Scientist: The target is a bacterial ArsR family transcriptional regulator, and the starting design is an antibody Fv, numbered sequentially along each chain.

Target: MAKALDPHCRAFQSAIDLLARPWTGLILGLLQGGPLRFSELEERAQGVGAKTLSARLKELEARDVVARHVEAGPPVRVRYALTPRGQAFEGVAAAIERWGRVLVAEEAGPRAKTR

Starting design: VH: QVQLQQPGAELVKPGASVKLSCKASGYSFAIYYMNWVKQRPGQGLEWIGNVYPGNGDTNYNEKFKNKATLTVDTSSSTAYMQLSSLTSDDSAFYYCVRFEGWESSYWGQGTLVTVSA VL: EIVMTQAAPSVPVTPGESVSISCRSSKSLVGFLGLIRLNWFLQRPGQSPQLLIYRASVRASGVPDRFSGSGSETAFTLRTSRVEAEDVGVYYCMQHSSFSSTFGSGTKLELK

How does the antibody sit?

Colleague: The structures and every shift in binding are computed predictions, with no measurement to confirm them. Heavy-chain Ile31 nestles among target Pro35, His69, Arg79 and Ala81, while heavy-chain Trp102 meets target Gly33 and Arg44. The second heavy-chain loop covers target Pro84. Light-chain Phe32 and Leu33 lie against the target helices around Gly29, and the third light-chain loop reaches target Gln87 and Glu90.

Scientist: The first round changes heavy-chain tyrosine 32 to leucine and light-chain arginine 37 to lysine. What happens?

Colleague: Predicted binding is about unchanged, so the starting design stays. Leucine keeps tyrosine's contact with target Pro35 and adds His69, while lysine preserves the salt bridge to target Glu90 with less packing. Heavy-chain Ser28 loses its hydrogen bond to target Glu71, and heavy-chain Ile31 leaves target Pro35, so gains and losses may cancel.

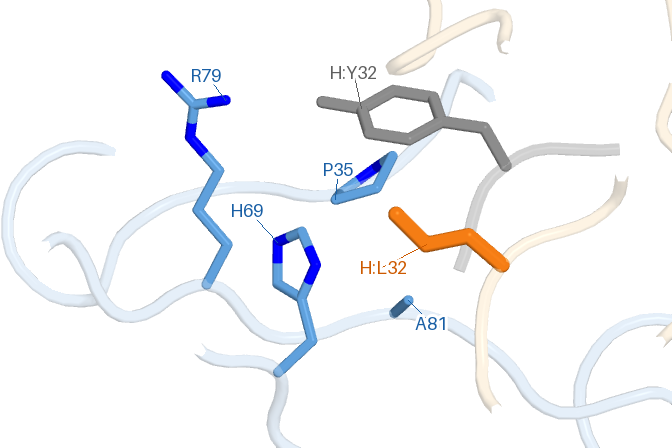
Heavy-chain tyrosine 32 to leucine, with the old side chain gray, the new one orange, and target Pro35, His69, Arg79 and Ala81 blue. Throughout, dashed lines are the polar contacts of just the one model drawn; the discussion ignores those that don't recur across predictions.

Scientist: What about heavy-chain tyrosine 52 to methionine with light-chain phenylalanine 99 to leucine?

Colleague: Predicted affinity is much lower. The tyrosine rests on target Pro84, and the phenylalanine on target Gln87, Ala88 and Glu90. Flat aromatic rings may cover these surfaces better than aliphatic chains, but the variant cannot be placed reliably, and either mutation could be responsible.

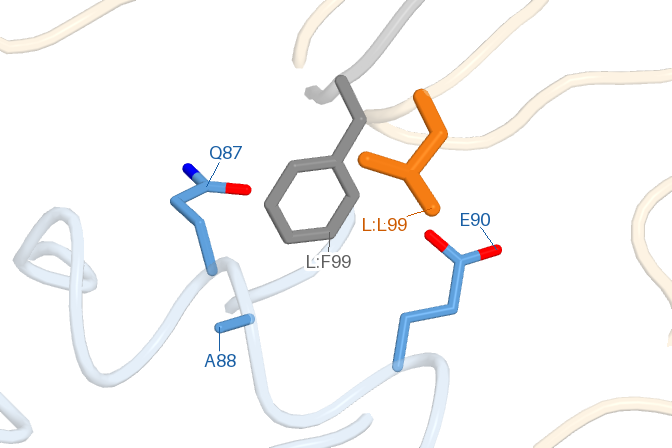
Light-chain phenylalanine 99 to leucine, beside target Gln87, Ala88 and Glu90.

Scientist: And heavy-chain tyrosine 52 to tryptophan with heavy-chain aspartate 57 to glycine?

Colleague: That variant is predicted to bind about as tightly as the start, and is not kept. The larger ring extends from target Pro84 to Thr83, while glycine gives up aspartate's contact with that proline. One change may offset the other.

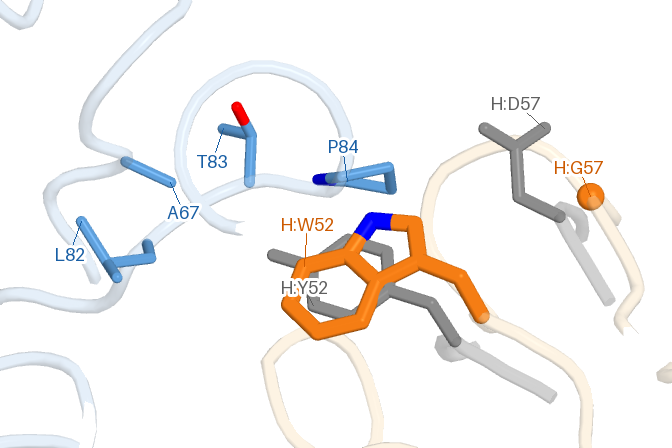
Heavy-chain tyrosine 52 to tryptophan and aspartate 57 to glycine, near target Ala67, Leu82, Thr83 and Pro84.

Scientist: What does heavy-chain tyrosine 33 to isoleucine do?

Colleague: It is predicted to destabilize the complex greatly. Tyrosine lies against target Gln87, and the shorter, branched isoleucine may be unable to replace that broad surface. Its own contacts are uncertain.

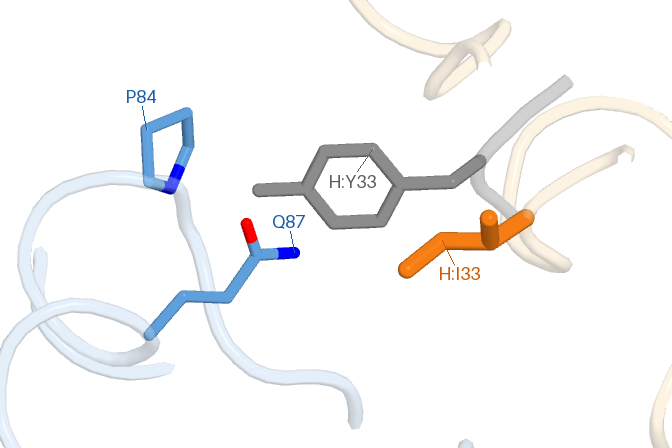
Heavy-chain tyrosine 33 to isoleucine, with target Pro84 and Gln87.

Scientist: How about heavy-chain isoleucine 31 to arginine, plus light-chain serine 97 to isoleucine?

Colleague: This is a far poorer predicted binder, with no dependable bound structure. Arginine puts a long, positive side chain where isoleucine fits beside target Arg79, so crowding or repulsion is plausible. The serine only grazes target Glu90, but extra bulk there could also matter.

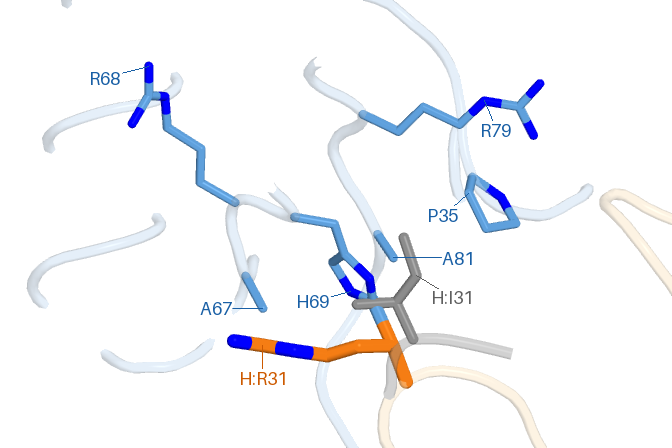
Heavy-chain isoleucine 31 to arginine, among target Pro35, His69, Arg79 and Ala81.

Scientist: The next round takes heavy-chain asparagine 55 to aspartate. How does it fare?

Colleague: Predicted binding is sharply reduced. Asparagine touches target Pro84, and aspartate has nearly the same shape but carries a charge. Shielding that charge from water beside a nonpolar ring may be costly, though no trustworthy pose shows this.

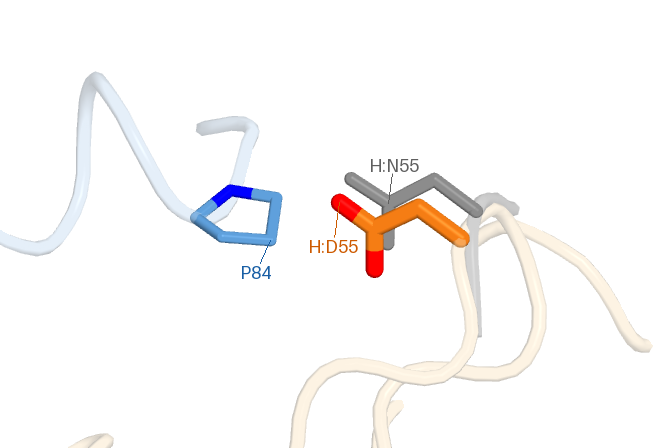
Heavy-chain asparagine 55 to aspartate, next to target Pro84.

Scientist: And heavy-chain tyrosine 32 to threonine with light-chain serine 98 to aspartate?

Colleague: The variant is predicted to bind much more weakly, and its placement is unresolved. The serine hydrogen-bonds to target Gln87 and Glu90, so aspartate would face a like charge. Threonine may also cover target Pro35 less well than tyrosine. The effects cannot be separated.

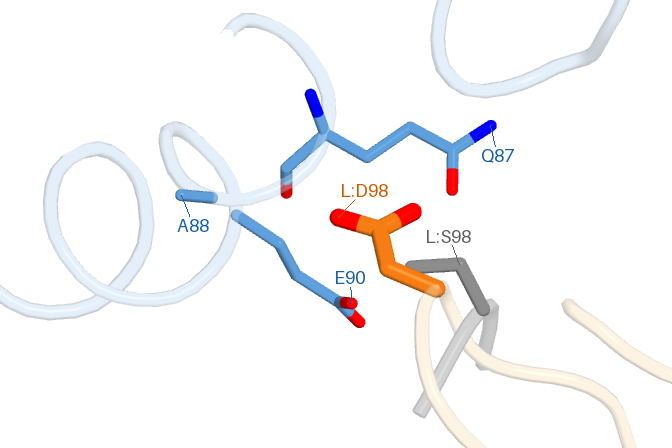
Light-chain serine 98 to aspartate, near target Gln87, Ala88 and Glu90.

Scientist: What follows from heavy-chain tyrosine 32 to arginine and heavy-chain aspartate 57 to asparagine?

Colleague: Predicted affinity is far lower, leaving the start as the best design so far. The original residues touch target Pro35 and Pro84, respectively. Nearby target Arg79 might repel the new arginine, but the new contacts are unknown, and the asparagine may contribute.

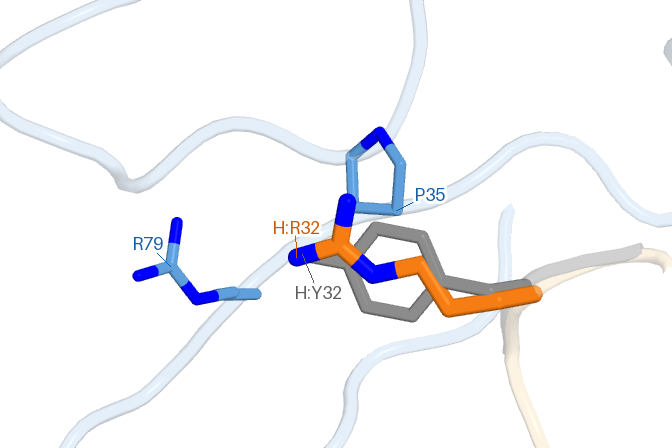
Heavy-chain tyrosine 32 to arginine, with target Pro35 and Arg79.

Scientist: What about light-chain serine 98 to alanine?

Colleague: Predicted binding is improved, making this the best design so far. Alanine stays against target Gln87, although serine's hydrogen bonds to target Gln87 and Glu90 disappear. A buried hydroxyl must give up its bonds to water, and perhaps these partners do not repay that cost.

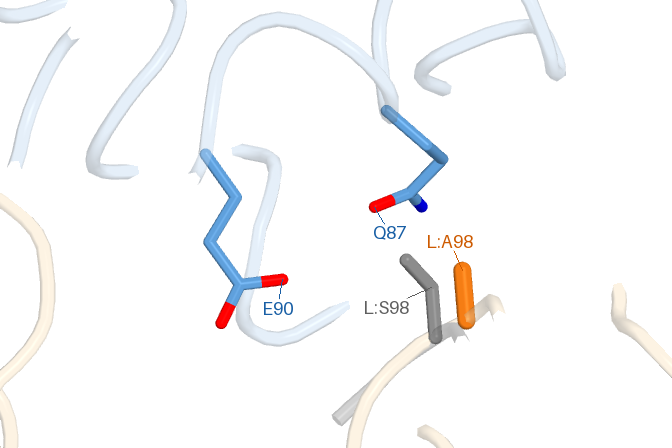
Light-chain serine 98 to alanine, beside target Gln87 and Glu90.

Scientist: On that background, what do heavy-chain glycine 101 to alanine and heavy-chain serine 104 to proline do?

Colleague: They are predicted to stabilize the complex greatly, and both carry forward. Alanine retains glycine's backbone hydrogen bond with target Gly33 and adds packing there. Neither serine nor proline has a lasting target contact. Elsewhere, heavy-chain Trp102 gains a hydrogen bond to the backbone of target Leu30, and heavy-chain Tyr32 and Glu100 reach target Arg79 and Pro35, respectively, while heavy-chain Ser28 loses packing on target Glu71. Both mutations restrict backbone motion and may hold the loop in its bound shape, but neither can be credited alone.

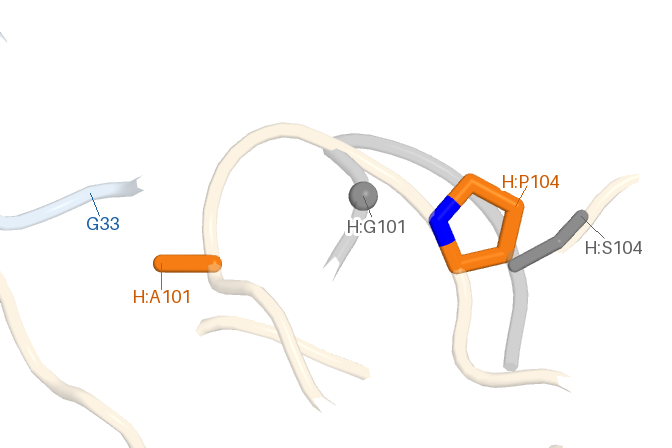
Heavy-chain glycine 101 to alanine and serine 104 to proline, with target Gly33 and the old binder laid onto the new pose.

Scientist: Then light-chain leucine 33 to glutamate with light-chain leucine 35 to isoleucine?

Colleague: Predicted affinity is similar to that of the best design so far, so neither is kept. Glutamate retains target Leu26 but loses Gly29 and Leu30. Isoleucine settles against target Gly33, which leucine only brushes, possibly compensating. Light-chain Arg37 also loses a hydrogen bond to the backbone of target Gln32.

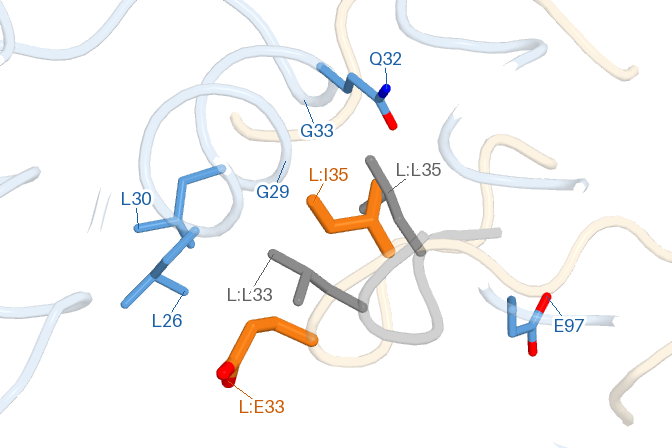
Light-chain leucine 33 to glutamate and leucine 35 to isoleucine, near target Leu26, Gly29, Leu30 and Gly33.

Scientist: How does heavy-chain tyrosine 52 to tryptophan fare with light-chain glycine 31 to threonine?

Colleague: This version is predicted to bind more tightly and becomes the best design so far. Tryptophan spreads beyond target Pro84 onto Ala67 and Thr83. Threonine, like glycine, only skims target Glu97, and now Gln32 too. Heavy-chain Glu100 gains target Gly34, while light-chain Arg37 loses its hydrogen bond to target Gln32. Broader aromatic packing is a plausible reason, but the earlier pairing with tryptophan gives no gain, and neither round isolates it.

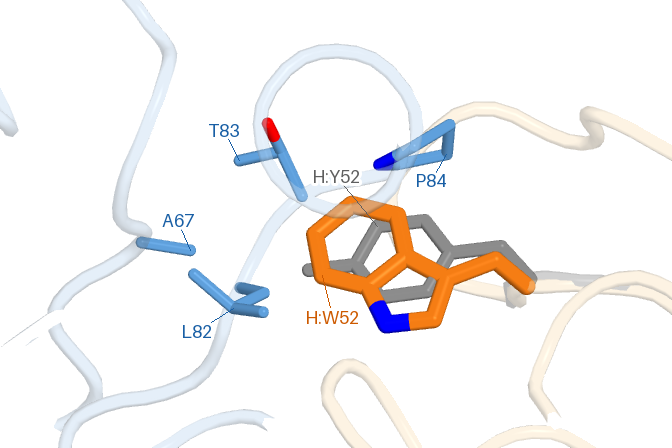
Heavy-chain tyrosine 52 to tryptophan, with target Ala67, Leu82, Thr83 and Pro84.

Scientist: And light-chain leucine 33 to isoleucine with light-chain phenylalanine 99 to tyrosine?

Colleague: Predicted binding is essentially unchanged, and the pair is dropped. Isoleucine keeps target Gly29 and Leu30 but loses Leu26. Tyrosine adds hydrogen bonds to the backbone of target Gln87 and Ala88, and light-chain Phe32 picks up target Gly25. Extra hydrogen bonds need not bring a net gain.

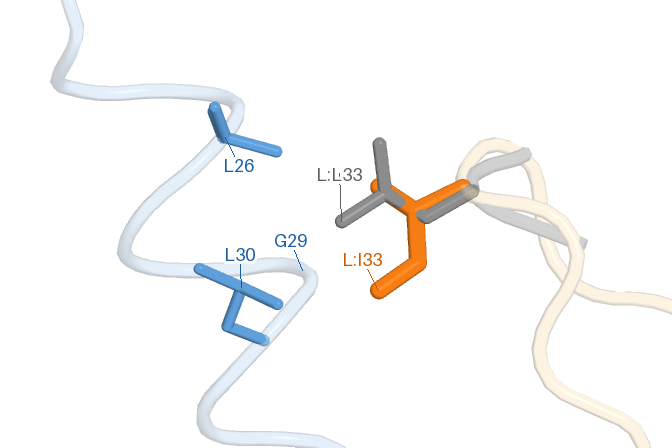
Light-chain leucine 33 to isoleucine, beside target Leu26, Gly29 and Leu30.

Scientist: What about heavy-chain isoleucine 31 to asparagine with light-chain leucine 35 to tyrosine?

Colleague: It is a much poorer predicted binder, without a clear bound arrangement. Asparagine brings a polar amide into isoleucine's niche by target Pro35 and Ala81, while tyrosine might crowd target Gln32 and Gly33, which leucine scarcely reaches. Either could explain the loss.

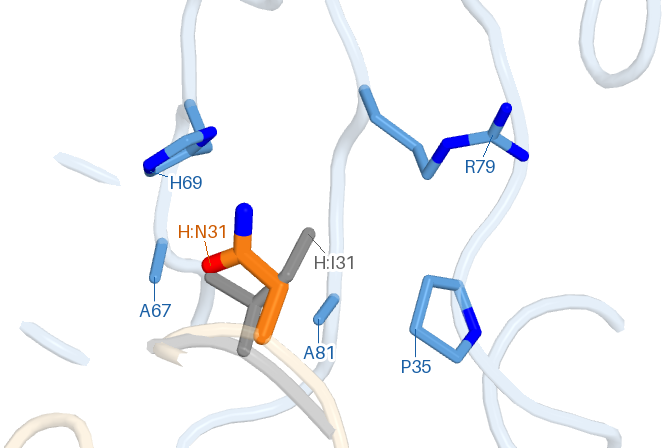
Heavy-chain isoleucine 31 to asparagine, with the variant laid onto the earlier design's pose near target Pro35, His69, Arg79 and Ala81.

Scientist: Which design is best overall?

Colleague: The one combining heavy-chain Trp52, Ala101 and Pro104 with light-chain Thr31 and Ala98. Its predicted affinity is far higher than the start's, and its interface is modelled with confidence.

Final design: VH: QVQLQQPGAELVKPGASVKLSCKASGYSFAIYYMNWVKQRPGQGLEWIGNVWPGNGDTNYNEKFKNKATLTVDTSSSTAYMQLSSLTSDDSAFYYCVRFEAWEPSYWGQGTLVTVSA VL: EIVMTQAAPSVPVTPGESVSISCRSSKSLVTFLGLIRLNWFLQRPGQSPQLLIYRASVRASGVPDRFSGSGSETAFTLRTSRVEAEDVGVYYCMQHSAFSSTFGSGTKLELK

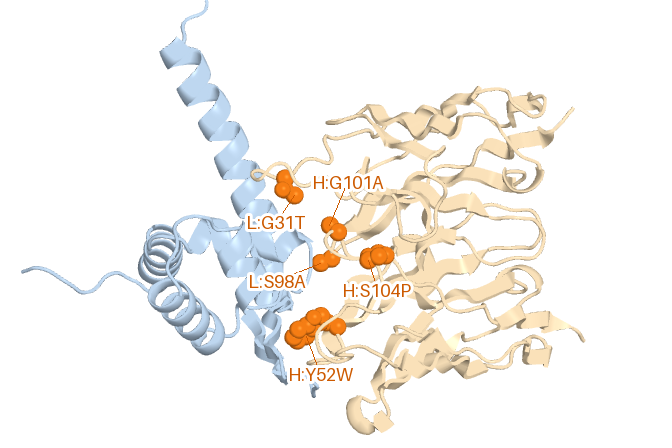
The whole final complex, with the target pale blue, the binder pale orange, and side chains that differ from the start as orange spheres.

Scientist: So what does this target want from a binder?

Colleague: The predictions favor a third heavy-chain loop with Ala101 and Pro104 together, probably for stiffness. That loop bonds backbone to backbone with target Gly33, sets its Trp102 against target Leu30, Leu36 and Arg44, and pairs its Glu103 with target Arg79. They also favor nonpolar heavy-chain Ile31, and aromatic rings at heavy-chain 33 and 52 facing target Gln87 and Pro84.

On the light chain, they favor small, nonpolar Ala98. The best designs also retain light-chain Phe32 against the helices, a ring at 99, and a positive side chain at 37 for target Glu90, while light-chain 33 appears more tolerant.

They argue most directly against isoleucine at heavy-chain 33 and aspartate at heavy-chain 55. From paired mutations, and so less certainly, they also disfavor polar or charged residues at heavy-chain 31, threonine or arginine at heavy-chain 32, and a negative charge at light-chain 98.